# Reshaping an antibody against a GIY-YIG nuclease family protein

The starting design is an antibody Fv that sits across the loops and helices of a GIY-YIG nuclease family protein from Rhodohalobacter. Every structure and effect described here is computed, not measured.

Target: MGMKRNRHIYHVYILTNRHHTVLYIGMTGKGLFRIKEHIDKVNPGFIKKYNVNKLIYMERFTEVTDAIAREKQLKKWSRKKKEWLIGKDNPEWENLFLKYTKSN

Starting design: VH: EVQLVQSGAEVKKPGASVKVSCKASGFNITYFRMHWVRQRPGQGLEWIGWIYKSSDKTMFDPKFQGKARITVDASISTAYLELSRLRSDDTAVYYCSRTSDGYWGQGTLVTVSS VL: AVVMTQTPLSLPVTLGQPASISCKSSQSLQRSNANIYLNWFQQRPGQSPKRLIYLVDVRLSGVPDRFSGSGSGTDFTLKISRVEAEDLGVYYCWQRTYWPSTFGQGTKLEIK

Modelled complex:
Amino acid sequence: MGMKRNRHIYHVYILTNRHHTVLYIGMTGKGLFRIKEHIDKVNPGFIKKYNVNKLIYMERFTEVTDAIAREKQLKKWSRKKKEWLIGKDNPEWENLFLKYTKSN
Amino acid sequence: EVQLVQSGAEVKKPGASVKVSCKASGFNITYFRMHWVRQRPGQGLEWIGWIYKSSDKTMFDPKFQGKARITVDASISTAYLELSRLRSDDTAVYYCSRTSDGYWGQGTLVTVSS
Amino acid sequence: AVVMTQTPLSLPVTLGQPASISCKSSQSLQRSNANIYLNWFQQRPGQSPKRLIYLVDVRLSGVPDRFSGSGSGTDFTLKISRVEAEDLGVYYCWQRTYWPSTFGQGTKLEIK
Repeated sequence: MGMKRNRHIYHVYILTNRHHTVLYIGMTGKGLFRIKEHIDKVNPGFIKKYNVNKLIYMERFTEVTDAIAREKQLKKWSRKKKEWLIGKDNPEWENLFLKYTKSN
Repeated sequence: EVQLVQSGAEVKKPGASVKVSCKASGFNITYFRMHWVRQRPGQGLEWIGWIYKSSDKTMFDPKFQGKARITVDASISTAYLELSRLRSDDTAVYYCSRTSDGYWGQGTLVTVSS
Repeated sequence: AVVMTQTPLSLPVTLGQPASISCKSSQSLQRSNANIYLNWFQQRPGQSPKRLIYLVDVRLSGVPDRFSGSGSGTDFTLKISRVEAEDLGVYYCWQRTYWPSTFGQGTKLEIK
């Protein structure tokens, strides 16, 4: 059963700024290290304008349709609901970017 | 610029209560877990607890449950630690902290003596 | 509660030489699909603590690259590749993987 198949990995993620005033929900199939590049393609200047440089939450999926549904779900949630979700795994909102986006 | 400025030193008798303040500037205090940590003379750091005002959640080390109370007044950007039924071994420097970015108050010495 | 045990408690050093501080937890800080929330703090004499490293091995902005963290399971290490005078003080590990959060006892880095 499929042991040698390459499974594509999708991430649904939450970014914030240094002061935790902005929450950005996104989804990627191209790995977490390219999040900034992807956002800049879709919305040029967004990262610079809002200083959204902290990755504070992520979920993995093997099916793109599950990732899309989850992204849409999270975008509809209130800020308090998103804070509850982040707090389950990363209660201090530690920046995960450097941990999971280093080459090597 | 982010700053945490704490209230001045306190001298208390055993059995009394104390309320230490921590005024935050440069950020919205409600969006961060605000921690309290103490350091008794010549000893290491002890975590007391935190408050996350955005969700009105608090959490304490069991040693401080029922002894410590942590609150935030968002209108004046100030966190508070209240300790009750003070004993001489509660003599310590008490720190507030926004530990996620490494910002700490200057500390407040509370001395409990008869 | 998770007990964090640091060794040594006092570490005499010569400036310019490496230093290594161990922190062992009473139970594994690795949960199956969660991050390890282990931190290292520095406290200079008469100062408030400051955080150096989080998530075991990630330096905070502004922390010199001579500081590095490593470890997994129950065993964690802070290394200073070349000790400078400004590095003298007490170092604490702190875990937040399990409630309640707990500090190690501290390791005093001092001149031989």

H: and L: mark the heavy and light chains, each numbered sequentially. Unprefixed residues belong to the target.

CDR-H1 lays aromatic rings against the H19–T21 loop, and CDR-H2 hydrogen-bonds to E83 on a helix. H:R33, H:H35 and L:R96 surround E92, while the light chain extends past E94 to K99 and Y100. The best design so far is called the baseline, and only improvements replace it.

## Round 1

Problem: H:S54, in CDR-H2, hydrogen-bonds to E83. Is H:S54N predicted to outperform the baseline at binding?

Solution: No, they are predicted to perform alike. Asparagine also bonds to E83, so either small polar side chain seems adequate.

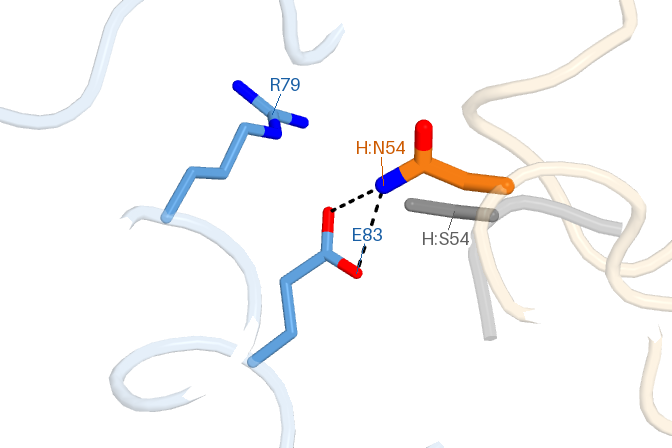
H:S54N near R79 and E83, with the old side chain gray, the new one orange and target residues blue. Each close-up shows one of several predicted models, with close polar atoms joined by dashes; a bond that most other predictions lack is treated as absent in the text.

## Round 2

Problem: In CDR-H1, H:Y31 rests against H20, T21 and R79, and H:F32 against H19 and H20. Can H:Y31F with H:F32Y out-bind the baseline in the model?

Solution: No, predicted binding falls short. H:Y32 bonds to the R18 backbone, but H:F31 loses its packing against H20 and H:Y103 its bond to R18. Those losses may outweigh the gains.

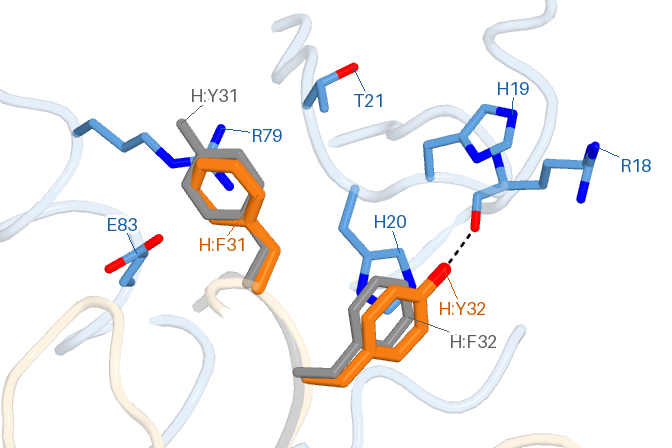
H:Y31F and H:F32Y beside R18–T21 and R79.

## Round 3

Problem: In CDR-H3, H:R98 lies near the similarly charged R18, and H:S100 grazes E92 and E94. How do H:R98K and H:S100T change predicted binding?

Solution: They leave it about as is. Neither new residue holds a steady contact, and any relief from repulsion may be offset by losing the bond from H:Y103 to R18.

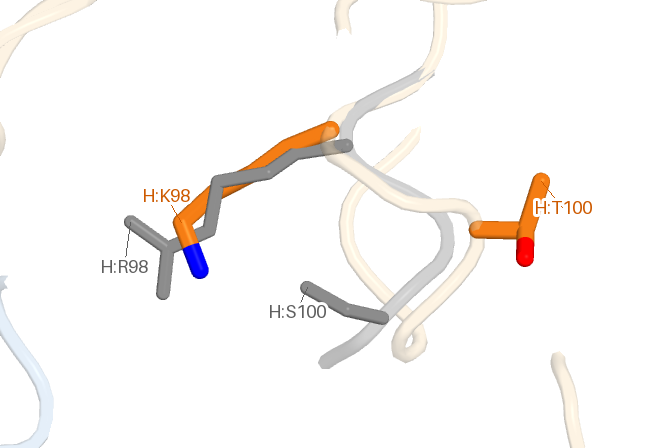
H:R98K and H:S100T, with the old binder overlaid on the new pose.

## Round 4

Problem: H:F32 leans on H19 and H20, while L:N35 in CDR-L1 hydrogen-bonds to Y100. Would H:F32Y with L:N35G be expected to mature affinity?

Solution: No, predicted affinity erodes sharply, and no reliable pose emerges. Glycine has no side chain to offer Y100, though either substitution could be responsible.

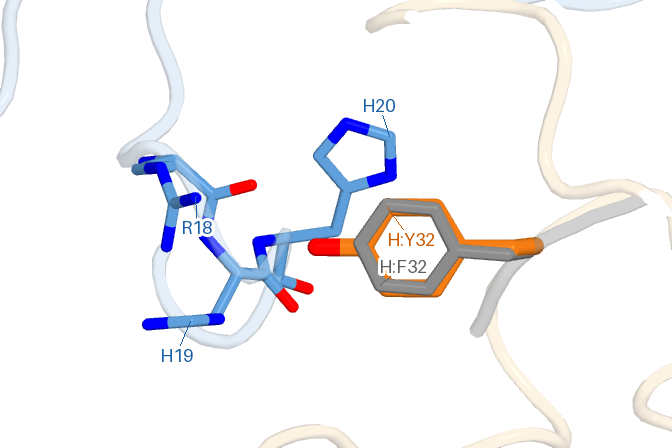
H:F32Y on the baseline pose, near R18–H20.

## Round 5

Problem: H:D101 in CDR-H3 brushes R18, and framework residue L:Y54 lies against E94 and N95. Does H:D101Y with L:Y54R sacrifice predicted binding strength?

Solution: Yes, a great deal, and the binder's placement becomes uncertain. Added bulk in CDR-H3 or the lost ring over E94 could explain it.

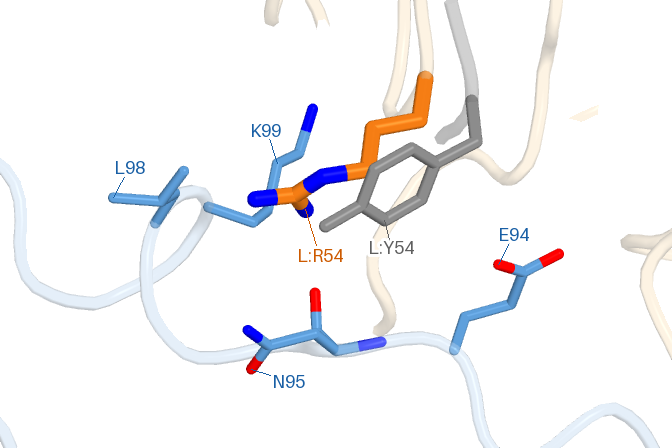
L:Y54R on the baseline pose, near E94, N95, L98 and K99.

## Round 6

Problem: H:Y31 contacts H20, T21 and R79, while H:D101 hardly reaches R18. Does H:Y31L with H:D101E outperform the baseline in predicted binding?

Solution: Yes, it does, and both substitutions carry forward. Leucine keeps the H20 and T21 contacts, and glutamate forms a salt bridge with K54, probably thanks to its extra carbon of reach. Their contributions cannot be separated.

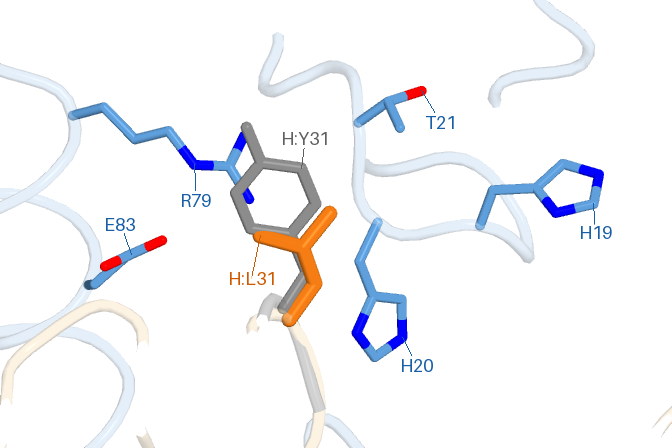
H:Y31L beside H19–T21 and R79.

## Round 7

Problem: H:L31 nestles against H20 and T21, and H:S55 in CDR-H2 skims K80. Can H:L31Q with H:S55N out-bind the baseline in the model?

Solution: No, predicted binding falls short. Glutamine trades that packing for a hydrogen bond to R79, while asparagine only grazes K80 and E83. Nonpolar contact may be worth more here than the new bond.

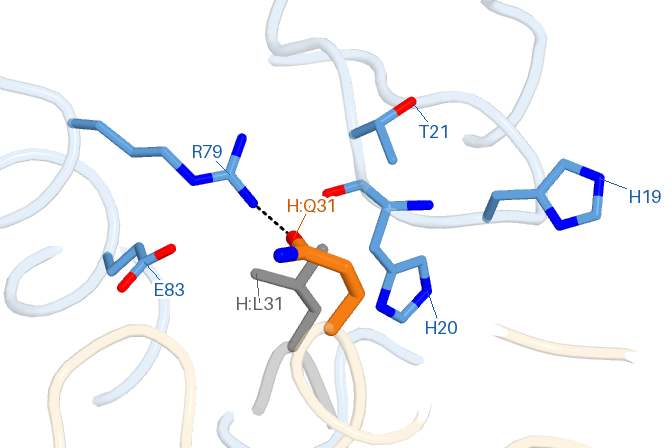
H:L31Q beside H19–T21 and R79.

## Round 8

Problem: H:Y52 in CDR-H2 hydrogen-bonds to E83, and L:Y54 covers E94. How do H:Y52D and L:Y54Q change predicted binding?

Solution: They erode it severely, leaving no dependable pose. Two rings disappear together, and aspartate may also repel E83.

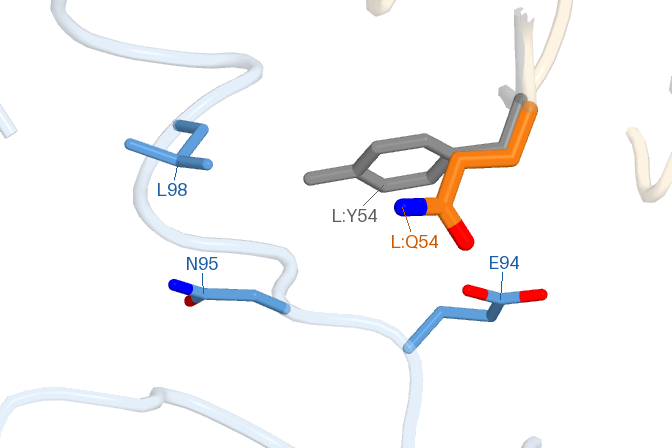
L:Y54Q on the baseline pose, near E94, N95 and L98.

## Round 9

Problem: In this baseline, L:N35 only brushes L96 and Y100. Would L:N35Y be expected to mature affinity?

Solution: No, predicted affinity erodes. Tyrosine settles against L96 and K99, but nearby L:Y37 loses its D89 hydrogen bond and its packing against N90. The larger ring may disturb its neighbor's fit.

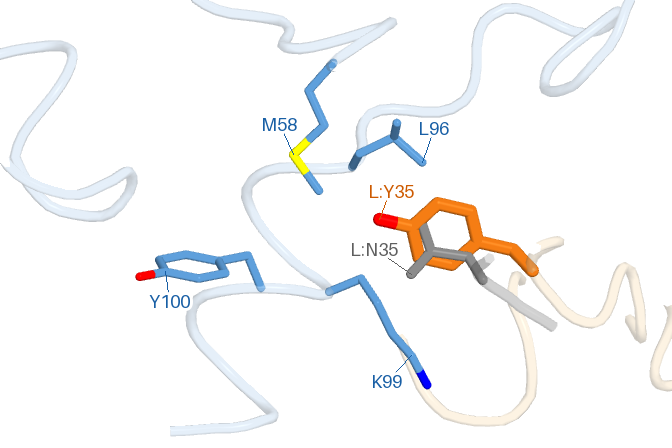
L:N35Y among M58, L96, K99 and Y100.

## Round 10

Problem: H:Y52 both bonds to and rests against E83, while L:V56 in CDR-L2 has no steady contact. Does H:Y52R with L:V56G sacrifice predicted binding strength?

Solution: Yes, it does. Arginine turns to W93 and the P91 backbone, and glycine stays out of contact. Other CDR-H2 residues pick up E83 and K80, apparently without making up the difference.

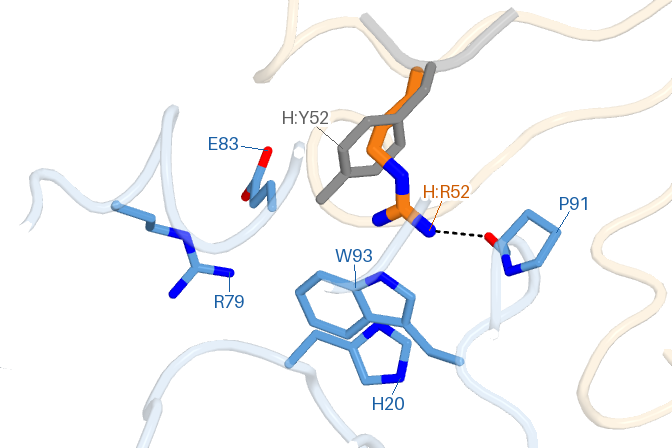
H:Y52R near E83, P91 and W93.

## Round 11

Problem: H:S55 makes only glancing contact with K80. Is H:S55L predicted to outperform the baseline at binding?

Solution: Yes, predicted binding improves, and H:S55L joins the baseline. Leucine fits against K80, E83 and W84 on the helix. It probably buries a patch of tryptophan ring and side-chain carbons that serine is too small to cover.

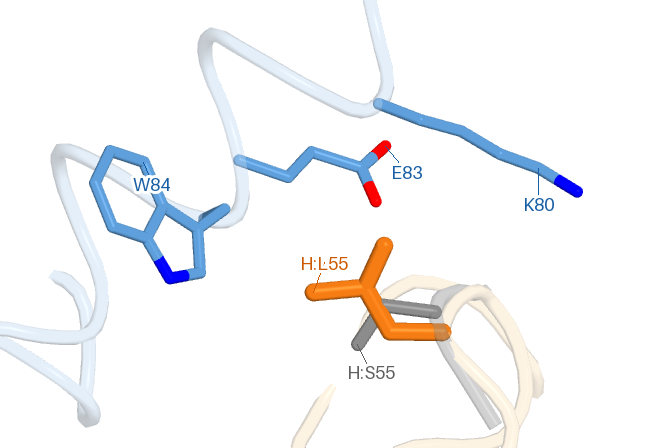
H:S55L beside K80, E83 and W84.

## Round 12

Problem: L:R96, in CDR-L3, lies against E92. Can L:R96E out-bind the baseline in the model?

Solution: No, predicted binding falls far short, with no trustworthy pose. Placing a negative charge beside E92 probably causes repulsion.

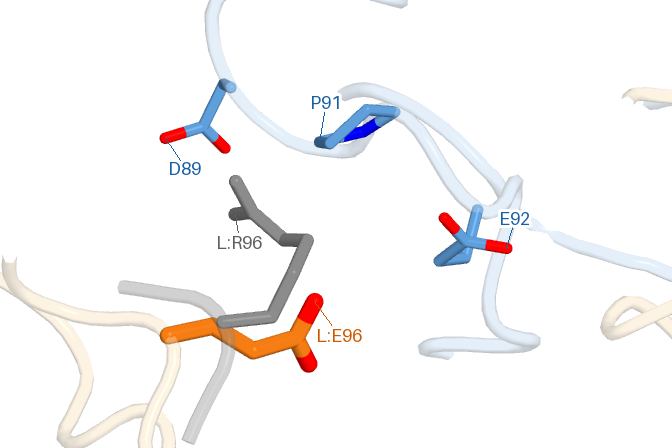
L:R96E on the baseline pose, near D89, P91 and E92.

## Round 13

Problem: H:E101 pairs with K54, and L:N39 in CDR-L1 grazes E94. How do H:E101N and L:N39K change predicted binding?

Solution: They erode it badly, and the pose is uncertain. Asparagine cannot keep the salt bridge, and lysine may crowd the interface despite complementing the charge of E94.

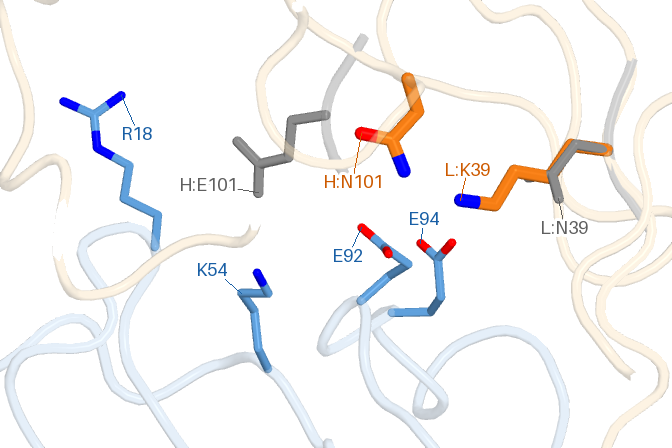
H:E101N and L:N39K on the baseline pose, with R18, K54, E92 and E94.

## Round 14

Problem: H:F32 presses against H19 and H20. Would H:F32T be expected to mature affinity?

Solution: No, predicted affinity drops. Threonine scarcely reaches H20, and although other contacts appear, the two histidines seem to need a broad ring beside them.

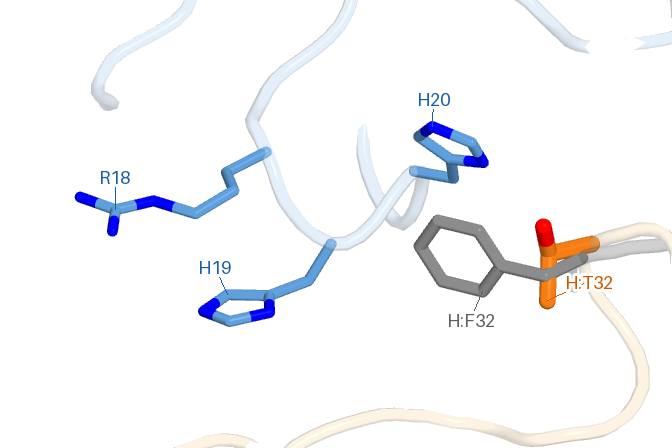
H:F32T beside R18–H20.

## Round 15

Problem: H:E101 forms a salt bridge with K54, and L:N35 bonds to Y100 in this baseline. Does H:E101G with L:N35T sacrifice predicted binding strength?

Solution: Yes, heavily, and no convincing pose remains. Both polar links may be lost, and glycine could also loosen CDR-H3.

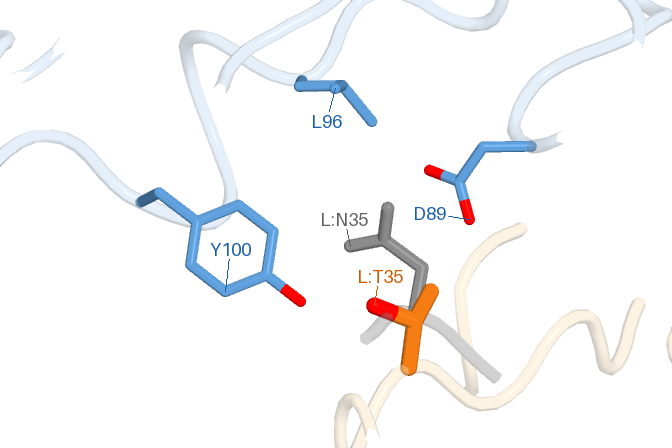
L:N35T on the baseline pose, near D89, L96 and Y100.

## Round 16

Problem: H:L31 touches H20 and T21, with its backbone bonded to H20. Does H:L31D outperform the baseline in predicted binding?

Solution: No, it underperforms by a wide margin and cannot be placed reliably. Burying a charged aspartate where leucine sits is probably costly.

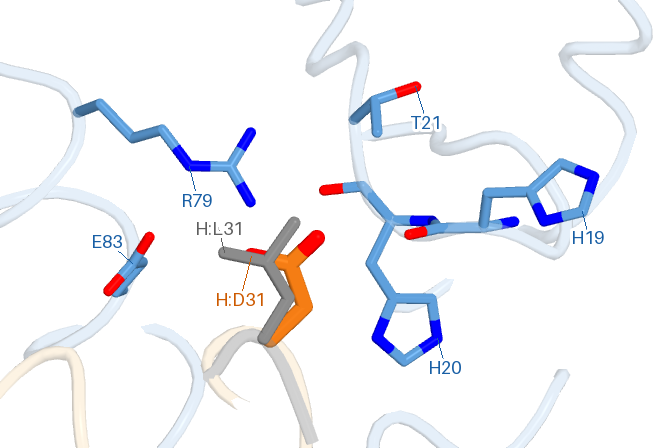
H:L31D on the baseline pose, near H19–T21, R79 and E83.

## Round 17

Problem: L:L55, in CDR-L2, bonds to K99 through its backbone. Can L:L55G out-bind the baseline in the model?

Solution: No, the prediction is roughly a tie, so leucine stays. The K99 bond disappears while H:S100 gains one to the E92 backbone, perhaps compensating.

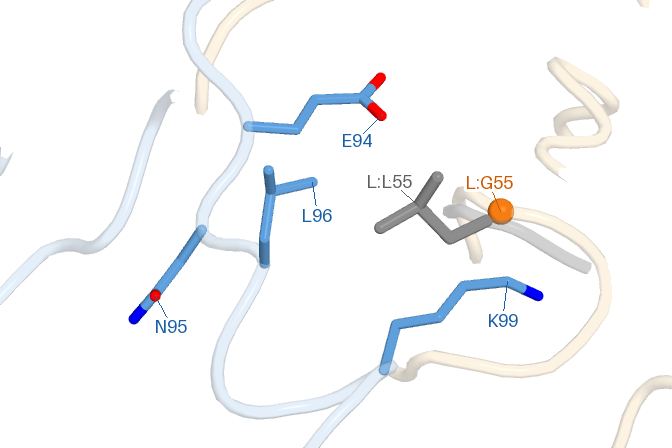
L:L55G near E94–L96 and K99.

## Round 18

Problem: H:T99 in CDR-H3 hydrogen-bonds to E92, and L:R96 rests against the same glutamate. How do H:T99M and L:R96N change predicted binding?

Solution: They boost it, and both are kept. The positions swap roles: methionine packs against E92, while asparagine bonds to it and touches P91. H:R33 gains bonds to the G87 and P91 backbones, and H:E101 pairs with R18. The two substitutions may fit this loop more snugly, but neither is tested alone.

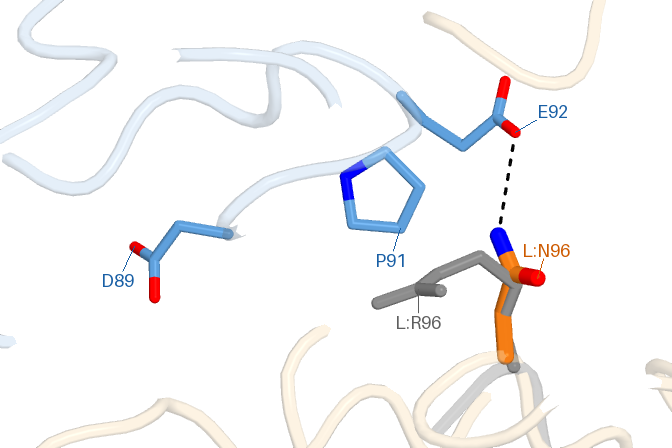
L:R96N beside D89, P91 and E92.

## What this target wants

The best design comes from round 18 and carries H:Y31L, H:S55L, H:T99M, H:D101E and L:R96N. Its predicted binding is far better than that of the starting design.

Final design: VH: EVQLVQSGAEVKKPGASVKVSCKASGFNITLFRMHWVRQRPGQGLEWIGWIYKSLDKTMFDPKFQGKARITVDASISTAYLELSRLRSDDTAVYYCSRMSEGYWGQGTLVTVSS VL: AVVMTQTPLSLPVTLGQPASISCKSSQSLQRSNANIYLNWFQQRPGQSPKRLIYLVDVRLSGVPDRFSGSGSGTDFTLKISRVEAEDLGVYYCWQNTYWPSTFGQGTKLEIK

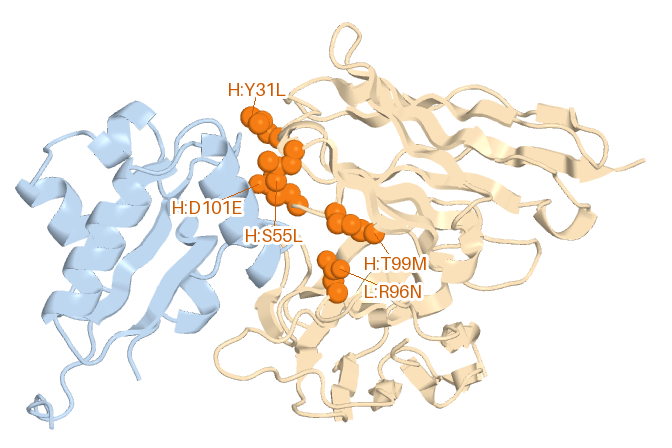
The final complex, with the target pale blue, the binder pale orange and substituted side chains as orange spheres.

The predictions favor enclosing P91 and E92 with both packing and hydrogen-bond donors, supplied by H:R33, H:H35, H:M99 and L:N96. On the helix, they favor leucine at H:55 against W84, with tyrosine at H:52 and a small polar residue at H:54 bonding to E83. The histidine loop suits a nonpolar side chain at H:31 and phenylalanine at H:32.

Around these sites, glutamate at H:101 can reach K54 or, in the final design, R18. L:R51 and L:D57 keep salt bridges to E94 and K99, the rings of L:Y37 and L:Y54 cover E94, and L:N35 bonds to Y100.

The predictions disfavor acidic replacements at H:31 and L:96, threonine at H:32 and tyrosine at L:35. Replacing H:Y52 or L:Y54, or removing the charge at H:101, also looks risky, though that evidence comes only from paired substitutions.